Nanobody variants against the RNA-binding protein KhpA

The surface that this nanobody covered on KhpA, a bacterial RNA-binding protein, ran across helices, strands and the neighbouring loops. It combined basic side chains with exposed methionines and isoleucines, along with a few acidic loop residues.

Target sequence: MHEDQQFLETLVKALVDHPEVVKTNRTVDEMGVLLTLDVHAEDMGKIIGRSGNTAKAIRTLLRVVGMKHDARVNLKINEPEGGRVSRDMEASMEPNGNDVPNEPKSLDQAIDDLKI

Starting nanobody sequence: QVQLVETGGGLVQPGGSLRLSCTASGFTVSDYHMNWVRQAPGKGLEWLSSIYGESGSTLYADSVKGRFTISRDNAKNTLYLQMNSLQPDDTAVYFCAKEAYILYESPLLYWGQGTQVTVSS

This is the structural model for those sequences.
Amino acid sequence: MHEDQQFLETLVKALVDHPEVVKTNRTVDEMGVLLTLDVHAEDMGKIIGRSGNTAKAIRTLLRVVGMKHDARVNLKINEPEGGRVSRDMEASMEPNGNDVPNEPKSLDQAIDDLKI
Amino acid sequence: QVQLVETGGGLVQPGGSLRLSCTASGFTVSDYHMNWVRQAPGKGLEWLSSIYGESGSTLYADSVKGRFTISRDNAKNTLYLQMNSLQPDDTAVYFCAKEAYILYESPLLYWGQGTQVTVSS
Repeated sequence: MHEDQQFLETLVKALVDHPEVVKTNRTVDEMGVLLTLDVHAEDMGKIIGRSGNTAKAIRTLLRVVGMKHDARVNLKINEPEGGRVSRDMEASMEPNGNDVPNEPKSLDQAIDDLKI
Repeated sequence: QVQLVETGGGLVQPGGSLRLSCTASGFTVSDYHMNWVRQAPGKGLEWLSSIYGESGSTLYADSVKGRFTISRDNAKNTLYLQMNSLQPDDTAVYFCAKEAYILYESPLLYWGQGTQVTVSS
């Protein structure tokens, strides 16, 4: 298993209540590496975090891992079956999320997001 | 309002050089992960290079490593791609793209209209 995919699985399994259903998939194309993540629907809030800050921190760490291997690593978090939670969260993102910086301002801020 | 405008494309001979510019408005280039992507005739999108907002660290696809250099001028809010040793298979429309954060993914959401680069004798 590639280091980026293994890192994501290890990290996410440590964060969730249902680690046994955590699944990752890795594909590579001309746009880079895509990691997809499936978690239990009850764990989505833990992975996303308040204002999406946990997901942002995970992406930041994956980018650092990707840089070690000269790879552009992207993360897509799949919606759980049913999809109802994602509708509310997507509606809150669209007008405002485009102007949010991609990186947390500090490590302390990223760590605080993980205490959800 | 986010806008990206690419300039600097044109016709160049094999072995030649071009510098592409991407002027941004509505956001600060150094706060975001910025990318160059190209689309050759009849092909899909190909990522070429990134510059990361906080660190300024750069990353290159193998196909352009050593020949292309991404940079930015924060005073002009402008992203650059210096392209050297151009070959006919570098012929494409070149786009700059801003990564956005959407809850479930971090897509290249904002793109310029692109600038044509043609490498031909």

All structures and effects on binding were computed, not measured, with each outcome judged from a predicted interface. Numbering is sequential along each chain and follows no antibody scheme.

In the starting design, framework residues V37, L45 and W47 gathered around target M31, and binder K65 formed a salt bridge with target D70. Binder H33 in CDR1 and Y52 in CDR2 met target R63, while binder L59 lay against target D70 and R72. In CDR3, E99 paired with target R63 and R72, Y101 rested on target K56 and R59, and Y104 made a backbone hydrogen bond with target I77. Each round mutated the best design so far, called the reference, which at first was the starting design.

1. Y32S with L103D yielded a binder predicted to grip the target about as firmly as the reference. Binder position 32 gave up only a marginal contact. At position 103, leucine had lain against target I48, M89 and M93, whereas aspartate merely grazed I48 and R59. The pose shifted, and binder Y101 lost its hydrogen bond to the backbone of target G52. The contacts did not explain why these losses cost so little, and neither mutation was kept.

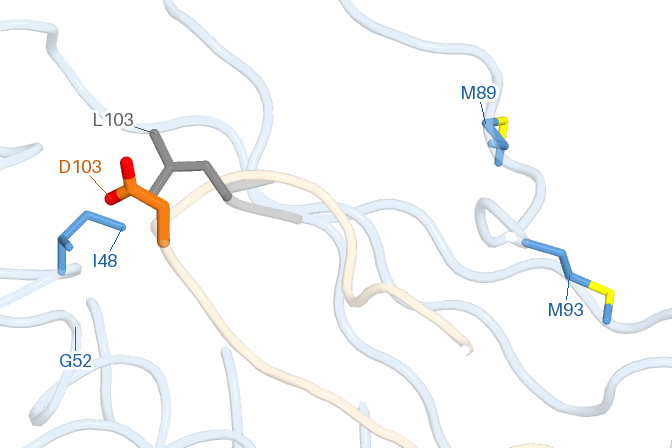
L103D is shown with target I48, G52, M89 and M93, with the old side chain gray, the new one orange and target residues blue. The close-ups each come from a single predicted structure, whose polar contacts are dashed; the description keeps to bonds found in a majority of the models.

2. The predicted grip of the L59N, S106D variant loosened greatly. Binder L59 had covered target D70 and R72, while S106 had only brushed target R59 and L75. The variant could not be placed reliably. Losing the leucine's nonpolar surface was a plausible cause, but the new charge could also have contributed.

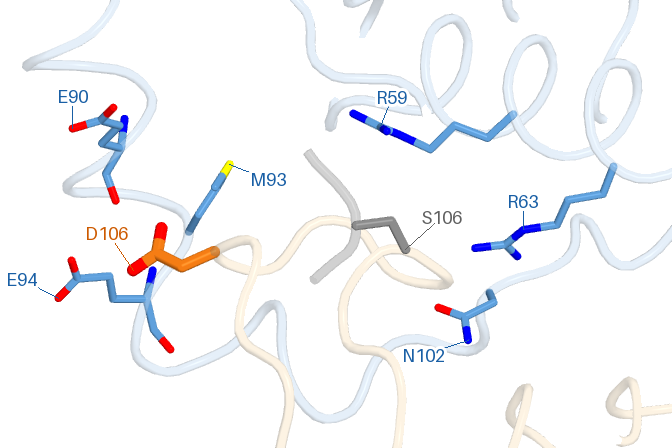
S106D is shown near target R59 and R63, with the variant laid onto the reference pose.

3. H33D with E54K weakened predicted binding, leaving no dependable pose. Binder H33 had both hydrogen-bonded to target R63 and rested against it, whereas binder E54 had no stable partner. The histidine was therefore the likelier loss, although this pair alone could not establish that.

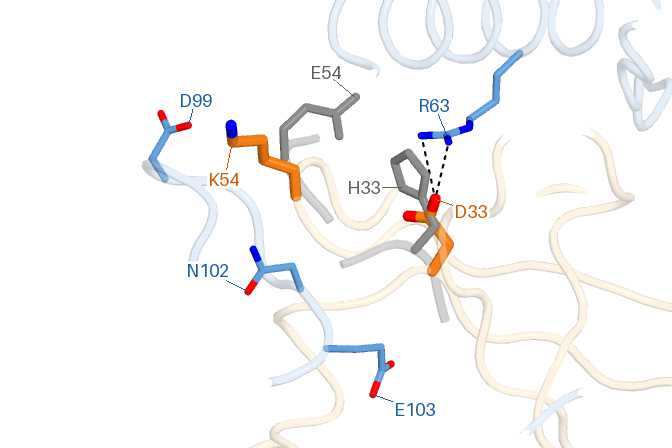
H33D and E54K are shown with target R63, D99, N102 and E103.

4. Introducing S57T and L59W sharply decreased the binder's computed affinity. Binder S57 had scarcely reached target M67, but L59 had fitted against target D70 and R72. Tryptophan may have been too bulky for that site, though the variant's placement was uncertain and the two effects were not separated.

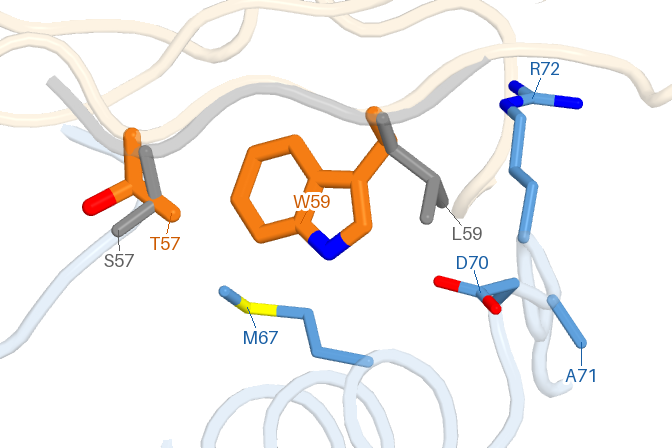
L59W and S57T are shown on the reference pose beside target M67, D70, A71 and R72.

5. E99N with E105Q yielded a binder expected to grip far less firmly than the reference. Binder E99 had formed salt bridges with target R63 and R72, and E105 had lain at the edge of target R59, L75 and K76. No reliable complex emerged. Replacing both acids with neutral amides probably removed attraction to this basic surface.

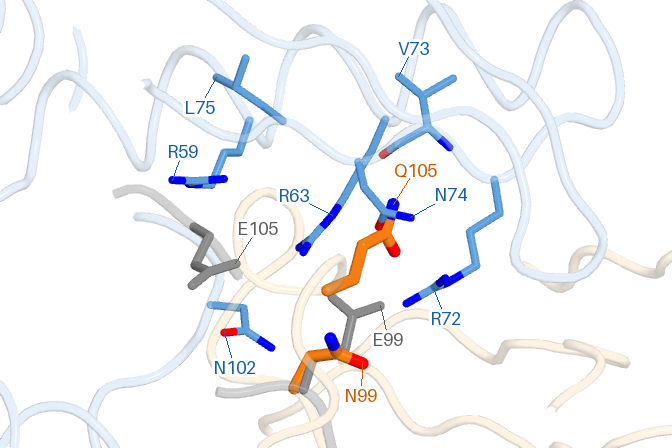
E99N and E105Q are shown on the reference pose near target R59, R63, R72 and L75.

6. The modelled grip of the H33D variant loosened, and its pose was uncertain. This mutation was thus harmful without the E54K of round 3. Aspartate can pair with arginine, but here it apparently could not replace the hydrogen bond and flat ring that histidine had offered target R63.

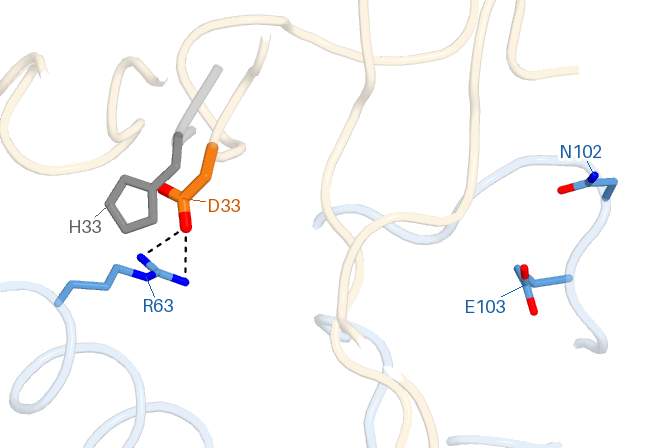
H33D is shown with target R63, N102 and E103.

7. Y101R weakened predicted binding to the target. The tyrosine had lain along target K56 and R59 and hydrogen-bonded to the backbone of target G52. Arginine would have brought a positive charge between these basic side chains, suggesting repulsion, although no trustworthy pose was available to show it.

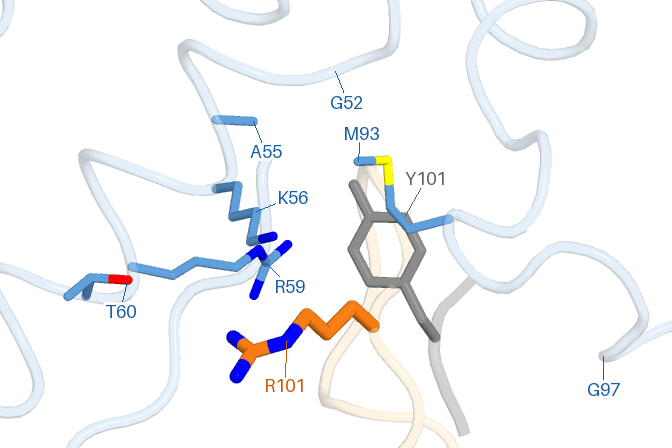
Y101R is shown with target G52, K56 and R59.

8. Introducing Y52W decreased the binder's computed affinity. The tyrosine had sat against target R63 and M67, and the variant found no well-defined position. Aromatic character alone seemed insufficient, perhaps because the larger ring fitted poorly or the hydroxyl was missed.

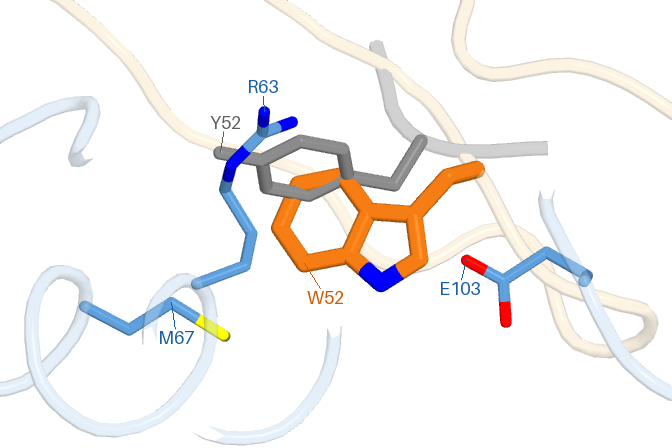
Y52W is shown with target R63, M67 and E103.

9. S106P yielded a binder predicted to grip far more firmly than the reference. Serine had only skimmed target R59 and L75, whereas proline settled against target K76, which also gained a salt bridge with binder E105. Proline restricts the backbone and may have held CDR3 in a shape suited to this target strand. The gain came even though binder Y101 lost its hydrogen bond to target G52 and binder E46 approached the like charge of target E30. This variant became the reference.

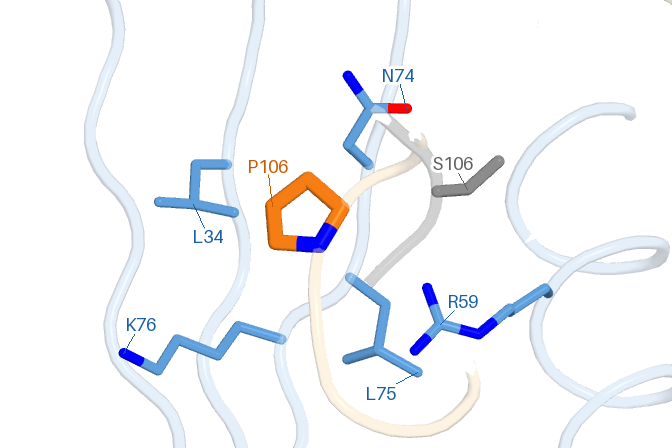
S106P is shown near target R59, N74, L75 and K76, with the old binder laid onto the new pose.

10. The predicted grip of the E99D, E105K variant loosened greatly, with no credible pose. Shortening binder E99 may have strained its salt bridges to target R63 and R72, while lysine at binder position 105 would have faced the like charge of target K76, the glutamate's former partner. Either could have accounted for the loss.

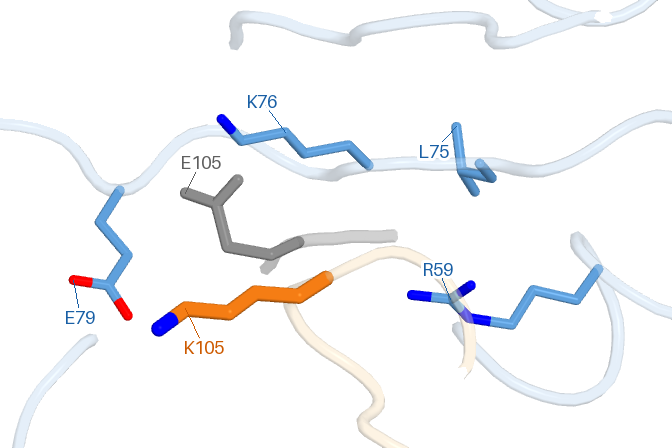
E105K is shown with target R59, L75, K76 and E79.

11. S55Y left predicted binding essentially unchanged. Serine had made glancing contact with target E103, and in a shifted pose tyrosine leaned on target D113. This contact near the end of the target chain brought no evident benefit, so the reference stood.

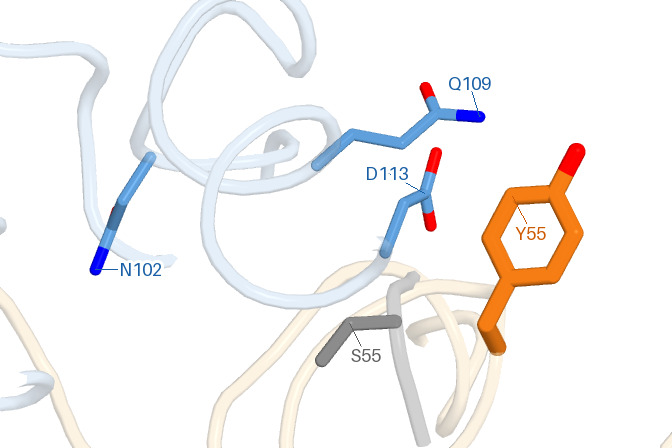
S55Y is shown with target N102, Q109 and D113.

12. Introducing Y101N greatly decreased the computed affinity. Tyrosine had spanned target K56 and R59, whereas asparagine, in an altered pose, met K56 and V100. Taken with round 7, this suggested that the site favored a broad aromatic face against its long basic side chains.

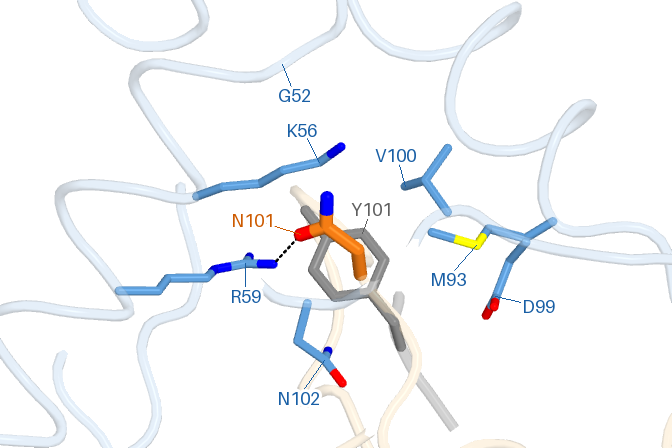
Y101N is shown with target K56, R59 and V100.

13. D31L with L59V yielded a binder expected to grip much less firmly than the reference. Binder D31 had no lasting contact, but L59 had nestled among target M67, D70, A71 and R72. The shorter, beta-branched valine may have failed to fill this site, although the variant's own contacts could not be assigned.

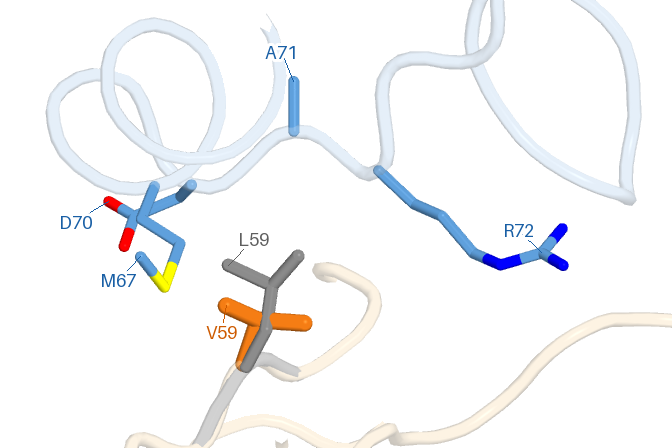
L59V is shown on the reference pose with target M67, D70, A71 and R72.

14. The modelled grip of the L59V, E99D variant loosened severely, and its placement was unresolved. Both mutations preserved chemical class but shortened a side chain that had contacted target R72. Reach therefore seemed important here, though neither mutation was tested alone.

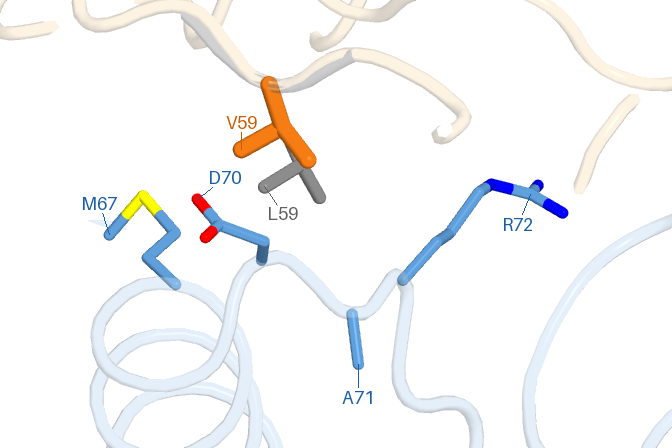
Target M67, D70, A71 and R72 are drawn around L59V, with the variant laid onto the reference pose.

15. Y104A with Y110R greatly weakened predicted binding and gave no reliable pose. Binder Y104 had lain against target M44, I48, I77 and E79. Binder Y110, hydrogen-bonded to target N98 at the start, had no steady partner in this reference. Removing the ring from the largely hydrophobic patch around position 104 was the more likely cause.

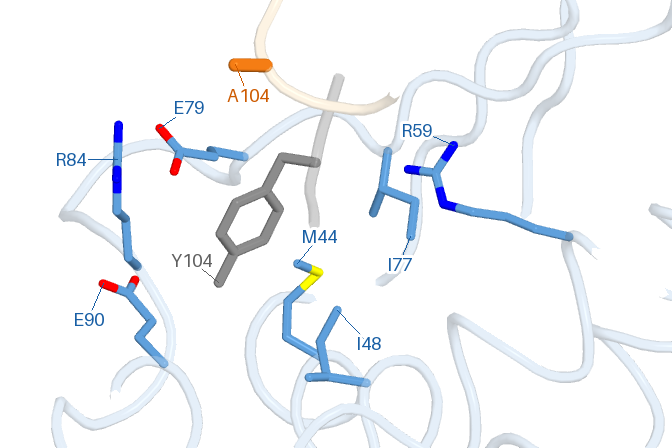
Y104A is shown on the reference pose with target M44, I48, I77 and E79.

16. Introducing I102Q increased the binder's computed affinity. The isoleucine backbone had hydrogen-bonded to target R59, which glutamine hardly touched. Instead, the backbone of binder Y104 bonded to R59, and binder P106 gained contact with target N74. The benefit thus appeared indirect, through an adjustment of the loop. I102Q joined S106P in the reference.

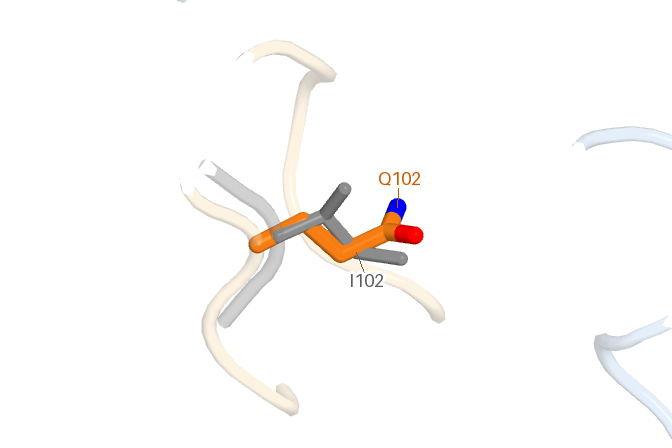
I102Q is shown with the old binder laid onto the new pose and no target residue close enough to draw.

17. A100N with Y110S yielded a binder predicted to grip more firmly than the reference. Binder position 100 had no persistent contact before or after, and position 110 lost only a faint one with target P95. The pose shifted, but the contacts did not explain the gain. Both mutations were carried forward.

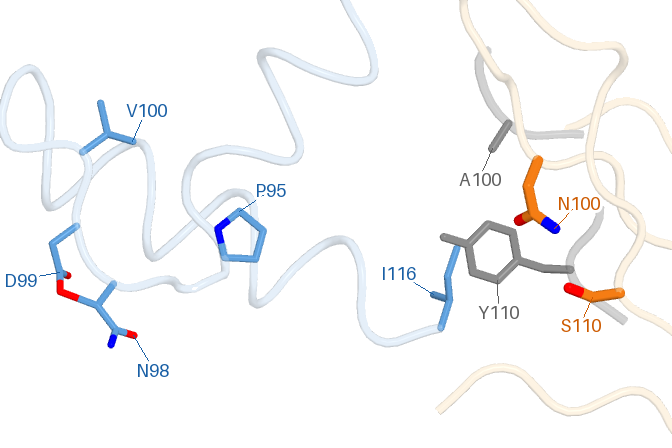
A100N and Y110S are shown with target P95, N98, D99 and V100.

18. The predicted grip of the S50K, Y52F variant loosened greatly, leaving its position in doubt. Binder S50 had just reached target R72, so lysine may have added crowding and repulsion. Phenylalanine removed the hydroxyl from the ring that had rested on target R63 and M67. The two effects could not be separated.

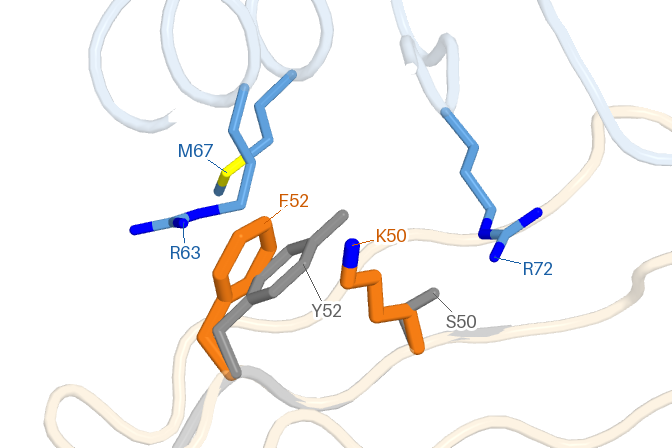
S50K and Y52F are shown on the reference pose with target R63, M67 and R72.

19. L103Y weakened predicted binding. Tyrosine retained the leucine's contact with target I48 and its backbone hydrogen bond to target R59, and also reached target S51, G52 and E94. As the pose shifted, binder Y101 and Q102 gained hydrogen bonds to target G52 and R59, respectively. These added contacts left the decline unexplained, and leucine was retained.

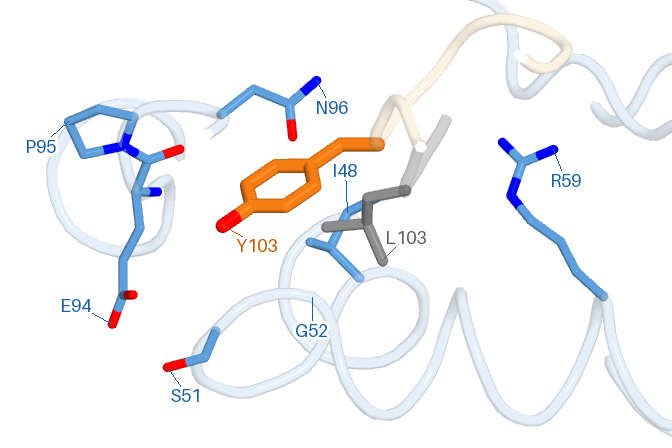
L103Y is shown with target I48, S51, G52, R59 and E94.

The best design overall was that of round 17, which carried A100N, I102Q, S106P and Y110S. Its interface was modelled with confidence, and its predicted binding was far stronger than that of the starting design.

Final nanobody sequence: QVQLVETGGGLVQPGGSLRLSCTASGFTVSDYHMNWVRQAPGKGLEWLSSIYGESGSTLYADSVKGRFTISRDNAKNTLYLQMNSLQPDDTAVYFCAKENYQLYEPPLLSWGQGTQVTVSS

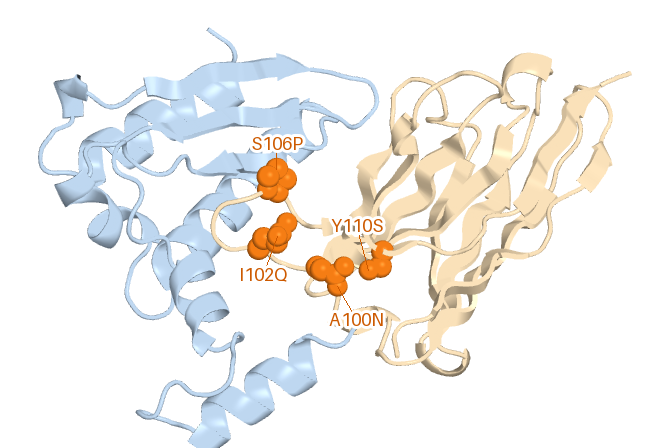
The whole final complex is shown with the target pale blue, the binder pale orange and the side chains that differ from the start as orange spheres.

The predictions favored a binder that met KhpA's basic side chains with rings and well-placed acids. The rings were binder H33 and Y52 against target R63, and binder Y101 against target K56 and R59. The acids were binder E99 and E105, paired in the final design with target R72 and K76. Binder L59 supplied a medium-sized hydrophobic side chain beside target M67 and R72, and binder Y104 a large aromatic one over target M44, I48 and I77, while the framework enclosed target M31 and paired with target D70. Within CDR3, the predictions preferred proline at 106, glutamine at 102, and asparagine at 100 together with serine at 110.

The changes to avoid in the binder were aspartate at 33, tryptophan at 52, arginine or asparagine at 101, and tyrosine at 103. Paired mutations also argued, less directly, against replacing L59, E99, Y104 or E105, or placing lysine at 50. On this surface, the predictions favored side chains of matching length, shape and charge over those that merely added contacts.